Engineer: The target is a bacterial nuclear transport factor 2 family protein: MRRFFREGAVVNWPNTNESFTVEEFIRANCEYPGNWAGEIERVERLGELIITAVRVFPRGGGASFHSVSFIRLDGDMISSVDEYWGDDGQPPEWRRALSLGRELVPAGEDPERGG

The starting binder is a nanobody, numbered sequentially along its chain: EVQLLESGGGEVQPGGSLRLSCAASGFTVSDRAMSWYRQAPGKQREWVSTIYTNGLTDYAESVKGRFTISRDNAKNTLYLQMSSLRAEDTAVYYCAASDNSYLNMYSGLLHEPDYWGQGTLVTVKP

Folding the sequences together gives this model.
Amino acid sequence: MRRFFREGAVVNWPNTNESFTVEEFIRANCEYPGNWAGEIERVERLGELIITAVRVFPRGGGASFHSVSFIRLDGDMISSVDEYWGDDGQPPEWRRALSLGRELVPAGEDPERGG
Amino acid sequence: EVQLLESGGGEVQPGGSLRLSCAASGFTVSDRAMSWYRQAPGKQREWVSTIYTNGLTDYAESVKGRFTISRDNAKNTLYLQMSSLRAEDTAVYYCAASDNSYLNMYSGLLHEPDYWGQGTLVTVKP
């Protein structure tokens, strides 16, 4: 984890108005219960800006999350990350009751490879 | 123990084609971001292509339209199909894998993979 970040890099969580040093970010994720995996669902590269969408899930099962991260590079290393989190789950009842929309079909699937 | 074993390198004429293979053991290829890198003599190793766990693919600009990354989950094998080869494609090609833990998932994205194969030489004759 630390090897990707330049000296003085920061990780920001705007949802909770928090900013971490790299050490603080690593510790926050180490103290959080569970063994977490990430599945990258989308990558956009715009020069030294990388934008990702990731599904974050516990290896043993349970509640999962999606994050969107704006990763700023300085050369080959991360200089900052702005990371937005959302819980996975069902739509709220008030919206389900309106019968709006439909089930999302994942884009970018390779039908032959299943993934 | 994670192991990656490349094969399929050799000599080819300009405009020719080769398919590289990377047999993986100790993990399932679909559970990690898998990548190809190459290193020409006297140059830095450079990223070529990545396939992510969900099957999305990405390519270095220099190889877009000529190279195709794929995997075969039943054989636990990563492939690189190379077409329209040029002299500048001459290099040792490396298979690489990222850890899929959340704290290390950036390794494939930032071209800093966790595991490397031994490499296979591709020579495109001048």

Analyst: Every structure and outcome here is a computational prediction, assessed at the binding interface, rather than a measurement.

Engineer: The first round is L109N, in the binder's CDR3. L109 rests against target I40, V43 and T52, and its backbone hydrogen-bonds to R45. True or false: L109N strengthens predicted binding.

Analyst: False; predicted binding gets weaker, so the starting design remains the template. The variant has no reliable pose from which to read contacts. A polar amide probably suits this largely hydrophobic patch less well than leucine.

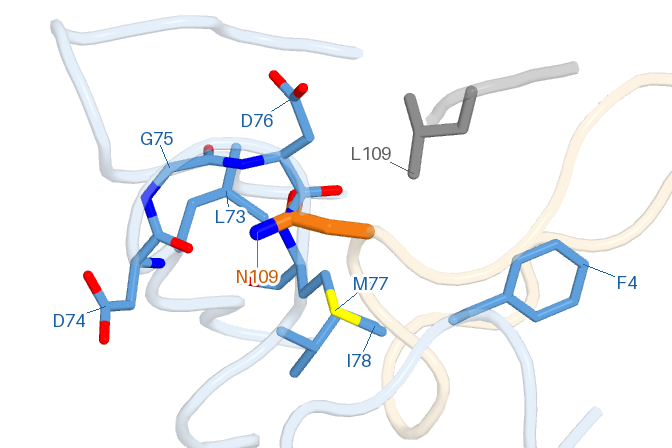
L109N overlaid on the template pose near target F4, L73 and I78, with the old side chain gray, the new one orange and target residues blue. Throughout, dashed lines are the polar contacts of just the one model drawn; the description keeps to bonds found in a majority of the models.

Engineer: Next come N54H and Y106N. In CDR2, N54 hydrogen-bonds to the target backbone at I40 and E41. In CDR3, Y106 touches target F4 and I71 and hydrogen-bonds to E83. Is this variant predicted to bind more strongly than the template?

Analyst: No, it is predicted to be weaker, and its placement is uncertain. Removing an aromatic ring from hydrophobic neighbours could be costly, but the two mutations cannot be judged separately.

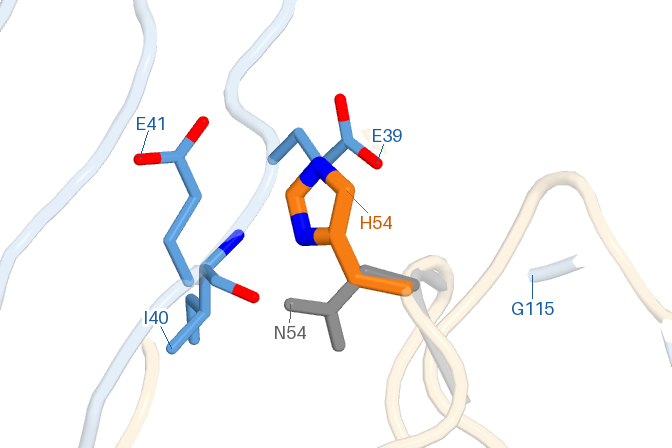
N54H superimposed on the template pose, beside target E39, I40 and E41.

Engineer: Binder L103 lies against target M1 and the helix residue N29. Does L103F favour or disfavour binding?

Analyst: It is predicted to do neither, so leucine stays. Phenylalanine meets the same two residues, suggesting that there is room for a ring but little to gain from one.

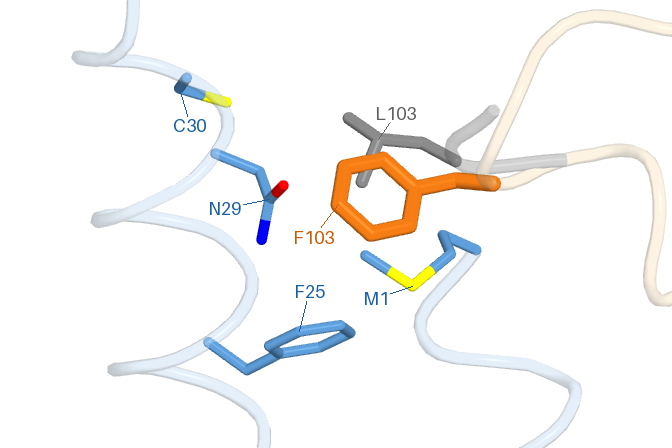
L103F with target M1, F25, N29 and C30.

Engineer: Now Y102N with Y106F. Binder Y102 pairs backbones with target W36 and contacts W36, V56 and W85, while Y106 touches target F4 and I71. Both tyrosines hydrogen-bond to target E83. Is the pair likely to harm binding?

Analyst: Yes, it is predicted to be harmful, and no dependable pose emerges. Both tyrosine hydroxyls and one ring disappear, so lost hydrogen bonding, lost packing or both could be responsible.

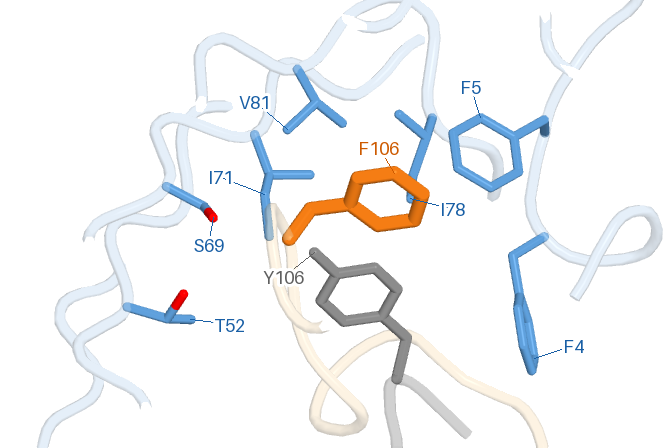
Y106F laid onto the template pose, among target F4, T52, I71 and I78.

Engineer: The next round combines L109D and D114Y. Binder L109 covers target I40, V43 and T52, and binder D114 forms a salt bridge with target R3. Is the variant predicted to improve on the template?

Analyst: No, it is a predicted step backward, with its contacts unresolved. Aspartate puts a charge where asparagine already fares poorly, which fits a need for hydrophobicity at 109. Removing the acid at 114 may also matter.

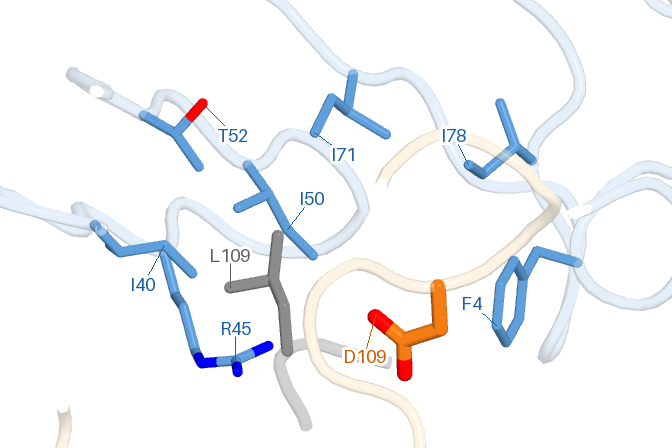
L109D overlaid on the template pose, with target I40, R45, I50 and T52.

Engineer: What about Y52M with D114S? Y52, in CDR2, leans on the target strand residues I40 and V43, and D114 pairs with target R3. Does the variant lose or gain affinity?

Analyst: It loses predicted affinity and cannot be placed with confidence. Flexible methionine may cover the strand less well than a flat ring, though serine also gives up the charge at 114.

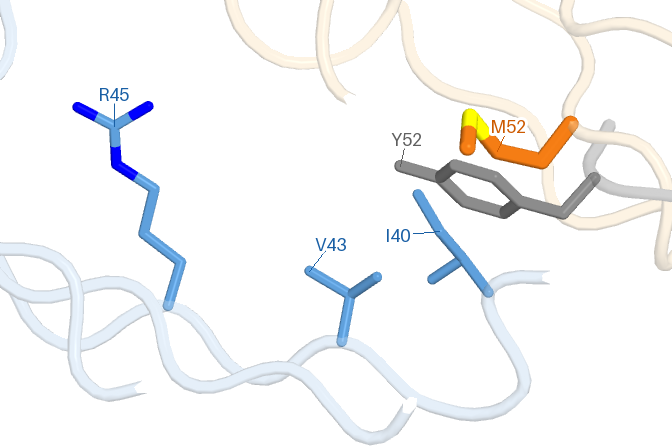
Y52M beside target I40, V43 and R45.

Engineer: Binder S107 sits against F4, in a target helix. True or false: S107A strengthens binding.

Analyst: True, predicted binding improves, and this variant becomes the template. Alanine still touches F4, and its methyl group probably suits the aromatic ring better than a polar hydroxyl does. Elsewhere, binder D99 gains a salt bridge to target R59 and binder Y106 reaches target M1, while the bridge from D114 to target R3 is lost.

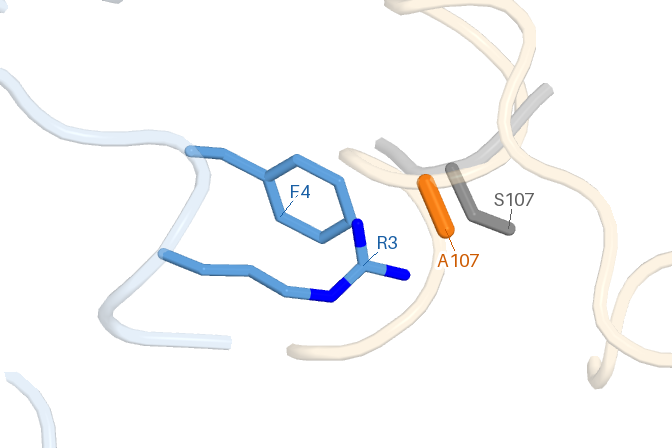
S107A next to target R3 and F4.

Engineer: On that template come D58N and S101R. D58, in CDR2, forms a salt bridge with target R45, while S101 only grazes target W36, A37, G38 and R59. Is this a stronger binder?

Analyst: No, it is modelled as weaker, without a trustworthy pose. Neutralising 58 removes a charge partner for R45, and arginine at 101 could crowd or repel target R59. Either might account for the decline.

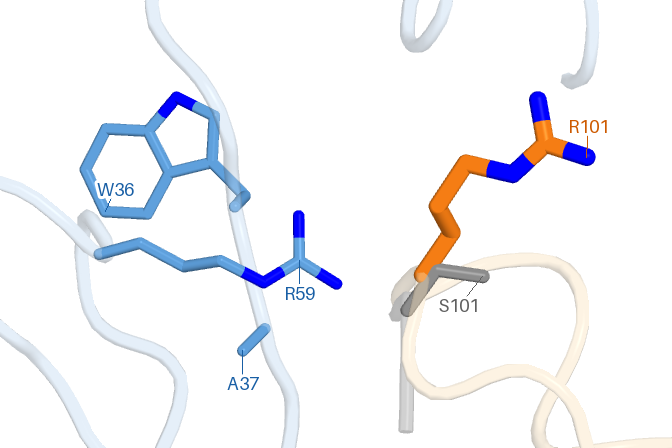
S101R with target W36, A37 and R59.

Engineer: Next are N100V and S101N. Binder N100 makes a backbone-to-backbone hydrogen bond with target G38 and also hydrogen-bonds to R59; S101 skims the same region. Does the pair favour or disfavour binding?

Analyst: It disfavours binding in the prediction, and the new contacts are uncertain. Valine has no side-chain hydrogen-bonding group, and its branching might disturb the backbone pairing, but S101N could contribute too.

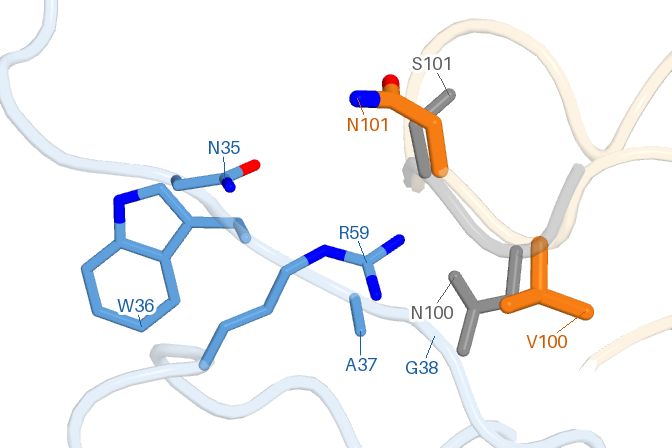
N100V and S101N near target W36, A37, G38 and R59.

Engineer: Now N100L with Y106F. N100 has those bonds to target G38 and R59, and in this template Y106 nestles against target M1, F4 and I78. Is this likely to be harmful?

Analyst: Yes, weaker binding is expected, and the pose is unsettled. Another nonpolar residue at 100 hints that the polar link to R59 is useful, although the missing hydroxyl at 106 is an alternative explanation.

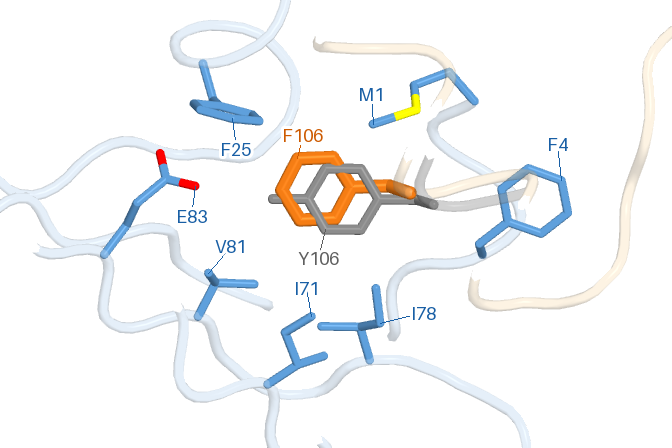
Y106F among target M1, F4, I78 and E83.

Engineer: Take S101G with L103I. Binder S101 lightly brushes target W36 through G38 and R59, and L103 contacts target M1 and N29. Is an improvement on the template predicted?

Analyst: No, the two are roughly equal, and neither mutation is kept. Glycine remains at the fringe, while isoleucine adds target F25 to the existing contacts. Binder M105 also reaches target I40, and Y106 hydrogen-bonds to target E83. These additions bring no clear predicted gain, which the contacts alone do not explain.

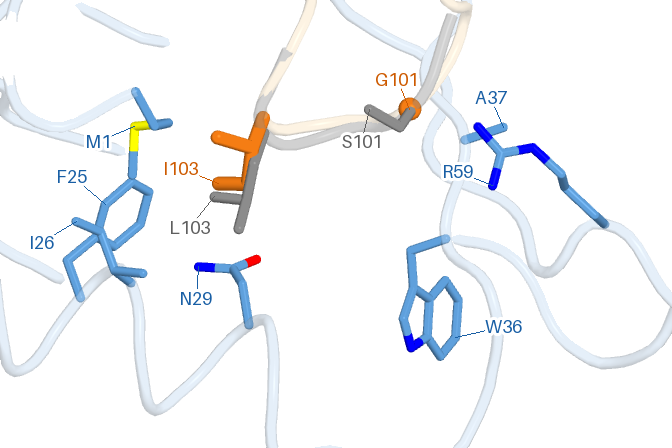
L103I and S101G with target M1, F25, N29, W36 and R59.

Engineer: The next pair is T53F and Y106Q. Binder T53 has only glancing contact with target E39, while Y106 lies against target M1, F4 and I78. Is affinity lost or gained?

Analyst: Predicted affinity falls sharply, and no reliable arrangement emerges. Glutamine, like asparagine, seems a poor substitute for a ring among hydrophobic residues. The bulky phenylalanine at 53 might also disturb CDR2.

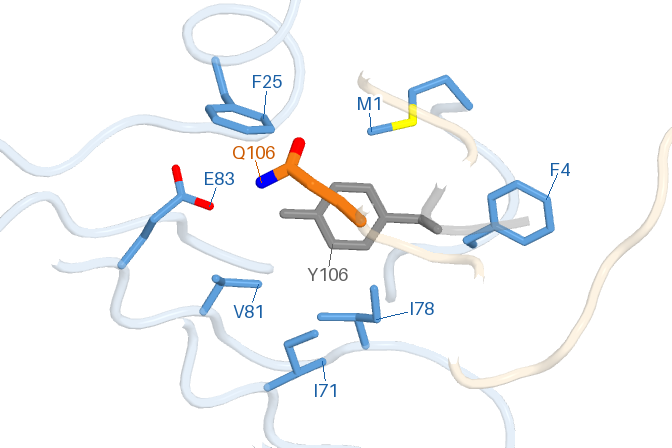
Y106Q superimposed on the template pose, near target M1, F4, I71 and I78.

Engineer: Now N54S and H111G. In the current template, N54 rests on target E39, and H111 scarcely reaches target R45. True or false: the pair strengthens binding.

Analyst: True, predicted binding improves greatly, and both mutations join S107A in the template. S54 touches target E39 and E41 and hydrogen-bonds to the I40 backbone; G111 has no lasting target contact. Binder W47, Y102 and M105 gain contacts with target R45, F25 and G38, respectively. Binder Y106 leaves target M1 and I78, and L109 loses its backbone bond to target R45. The shorter serine may fit the strand better, and glycine may let CDR3 settle differently, but neither can be credited alone.

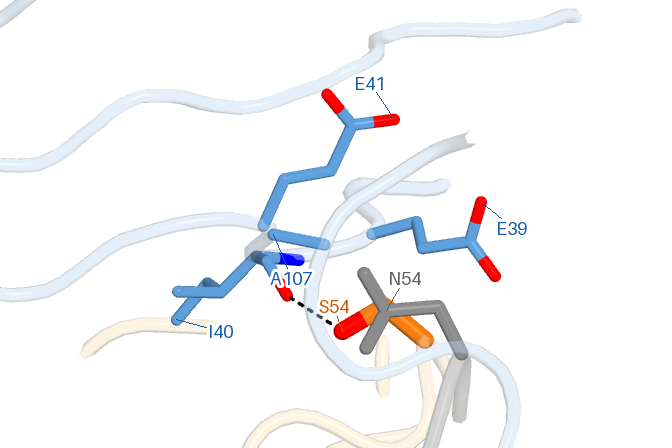
N54S beside target E39, I40 and E41.

Engineer: Next come G55E and D58S. Binder G55 makes no consistent target contact, and D58 has its salt bridge to target R45. Is this variant stronger than the template?

Analyst: No, it is predicted to be far weaker. Neither new residue holds onto the target. Binder L56 loses target E41, and Y102 loses target F25 and N29, despite gains at binder M105 and Y106. The missing salt bridge is a plausible cause, consistent with the D58N round, though replacing glycine could also strain CDR2.

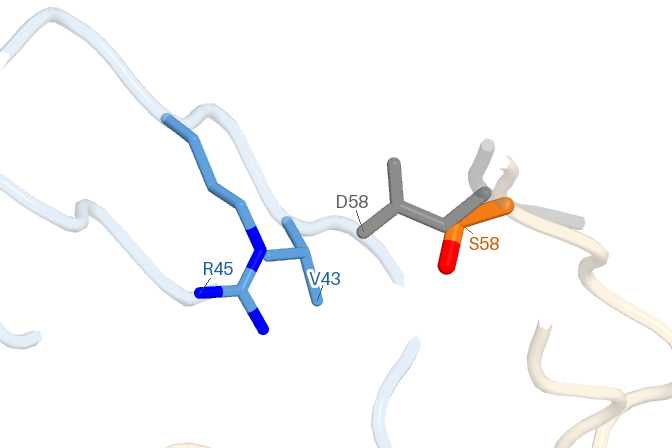
D58S with target V43 and R45.

Engineer: Consider Y102L alone. Binder Y102 now contacts target F25, N29, W36, V56 and W85, pairs backbones with W36 and hydrogen-bonds to E83. Does leucine favour or disfavour binding?

Analyst: It disfavours predicted binding. Leucine keeps the backbone bond and still touches W36 and V56, but loses F25, N29, W85 and the E83 bond. Hydrophobicity alone appears insufficient: the site seems to reward tyrosine's broad ring and polar tip.

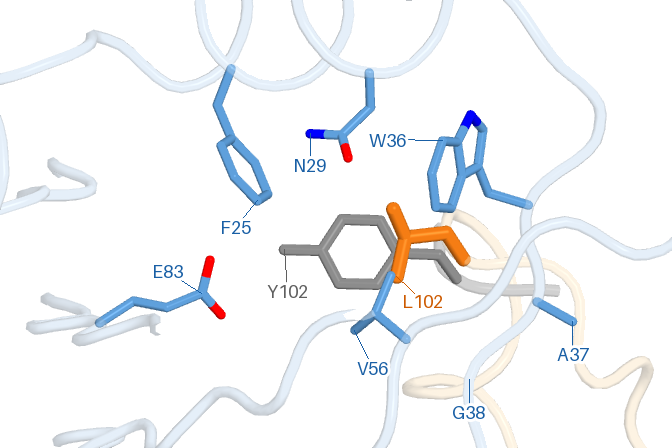
Y102L among target F25, N29, W36, V56 and E83.

Engineer: What about Y102W with A107I? Y102 occupies that same site around target W36 and E83, and binder A107 touches target F4. Is the pair likely to be harmful?

Analyst: Yes, it is predicted to be very harmful, and the pose shifts. Tryptophan keeps the backbone pairing, hydrogen-bonds to target N29 and packs widely, but no longer hydrogen-bonds to E83. I107 has no stable target contact, binder L110 loses target F4, and Y106 switches its hydrogen bond from target T52 to E83. One or both larger side chains may be too bulky for the template's fit.

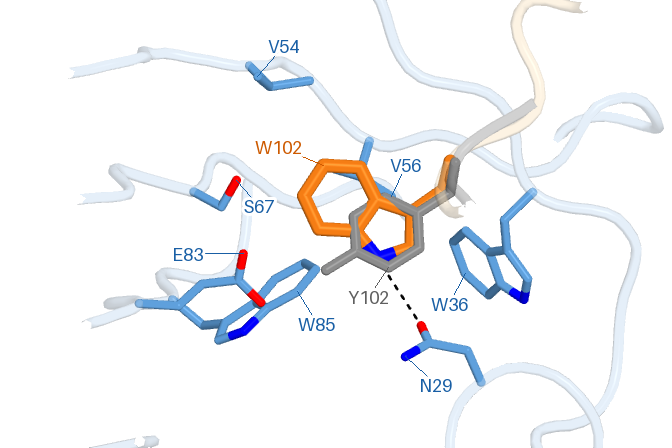
Y102W with target N29, W36, V56, E83 and W85.

Engineer: Now R32Y and D58E. R32, in CDR1, has no persistent target contact, while D58 pairs with target R45. Is this predicted to be an improvement?

Analyst: Yes, predicted binding improves, and both enter the template. E58 keeps the salt bridge and also touches target V43; Y32 makes no regular target contact. Binder L56 moves from target E41 to V43, L109 regains its backbone bond to target R45, and D114 again bridges to target R3. The contacts of binder W47 with R45 and D99 with target R59 disappear. Glutamate's extra methylene plausibly adds packing while preserving charge, though R32Y could help indirectly.

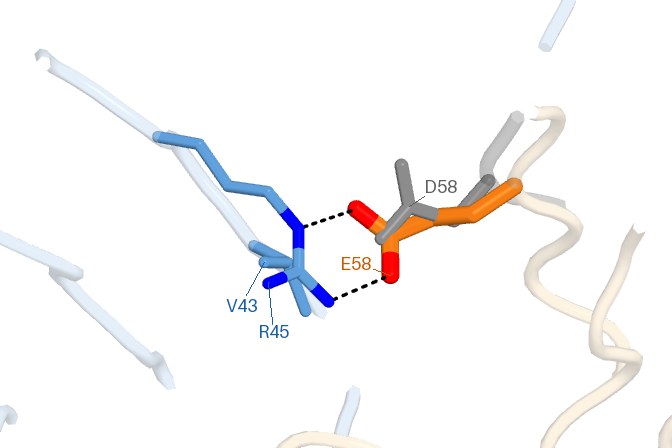
D58E beside target V43 and R45.

Engineer: Next are Y52W and N100Y. Binder Y52 covers target I40 and V43, and N100 hydrogen-bonds to target G38 and R59. Does this variant lose or gain affinity?

Analyst: It loses a great deal of predicted affinity. W52 retains I40 but not V43. Y100 keeps the G38 backbone bond and lies against target A37 and R59, without the R59 hydrogen bond. Binder S54, L56 and Y102 also shed contacts, although D99, M105 and Y106 gain some. The larger rings may fit the strands poorly, but their separate effects are unknown.

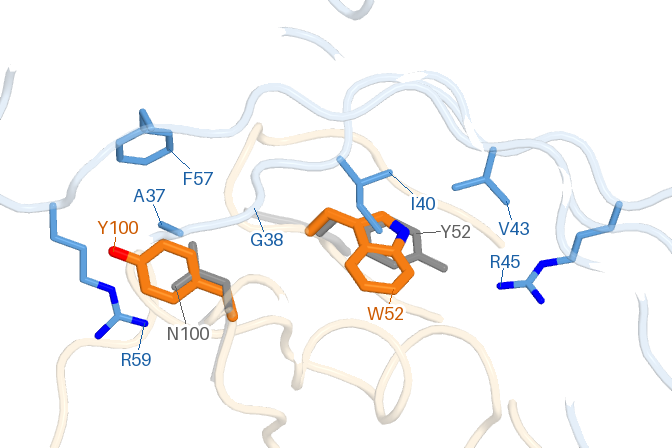
N100Y and Y52W with target A37, G38, I40, V43 and R59.

Engineer: Which design is best overall?

Analyst: The one carrying R32Y, N54S, D58E, S107A and H111G. Its interface is confidently modelled, and it is predicted to bind far better than the starting design.

Its sequence is: EVQLLESGGGEVQPGGSLRLSCAASGFTVSDYAMSWYRQAPGKQREWVSTIYTSGLTEYAESVKGRFTISRDNAKNTLYLQMSSLRAEDTAVYYCAASDNSYLNMYAGLLGEPDYWGQGTLVTVKP

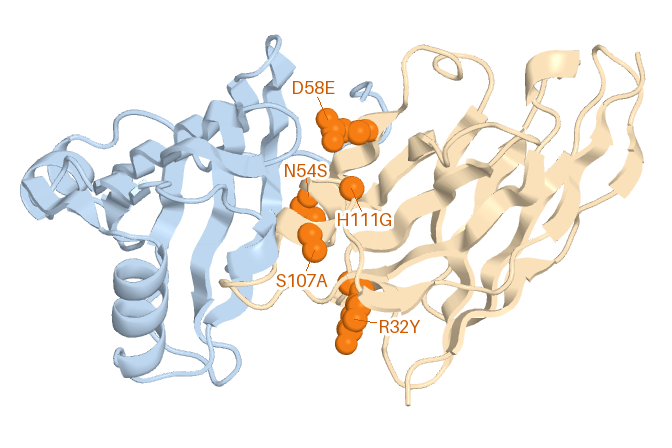
The whole final complex, with the target pale blue, the binder pale orange and the side chains that differ from the start as orange spheres.

Engineer: What does this target want from a binder?

Analyst: The predictions favour a largely hydrophobic CDR3, held by backbone pairing with target W36 and G38. Single mutations give the clearest guidance: tyrosine at binder 102 for packing and a bond to target E83, alanine at 107 against target F4, and leucine at 109 against target V43 and I50. Paired mutations also support keeping Y106 and the polar N100. Binder M105 and L110 add hydrophobic contact but are untested, while 101 and 103 tolerate modest changes.

In CDR2, the predictions favour Y52 over target I40 and V43, a small hydrogen-bonding residue at 54, and an acid at 58 facing target R45. Serine and glutamate fill those last two roles in the best design, though they share credit with H111G and R32Y, respectively. The changes to avoid are polar replacements at 109, losing the rings at 102 or 106, and neutralising 58. Added bulk at 52, 53, 100, 102 or 107 also accompanies large predicted losses, though only in pairs that leave the responsible position uncertain.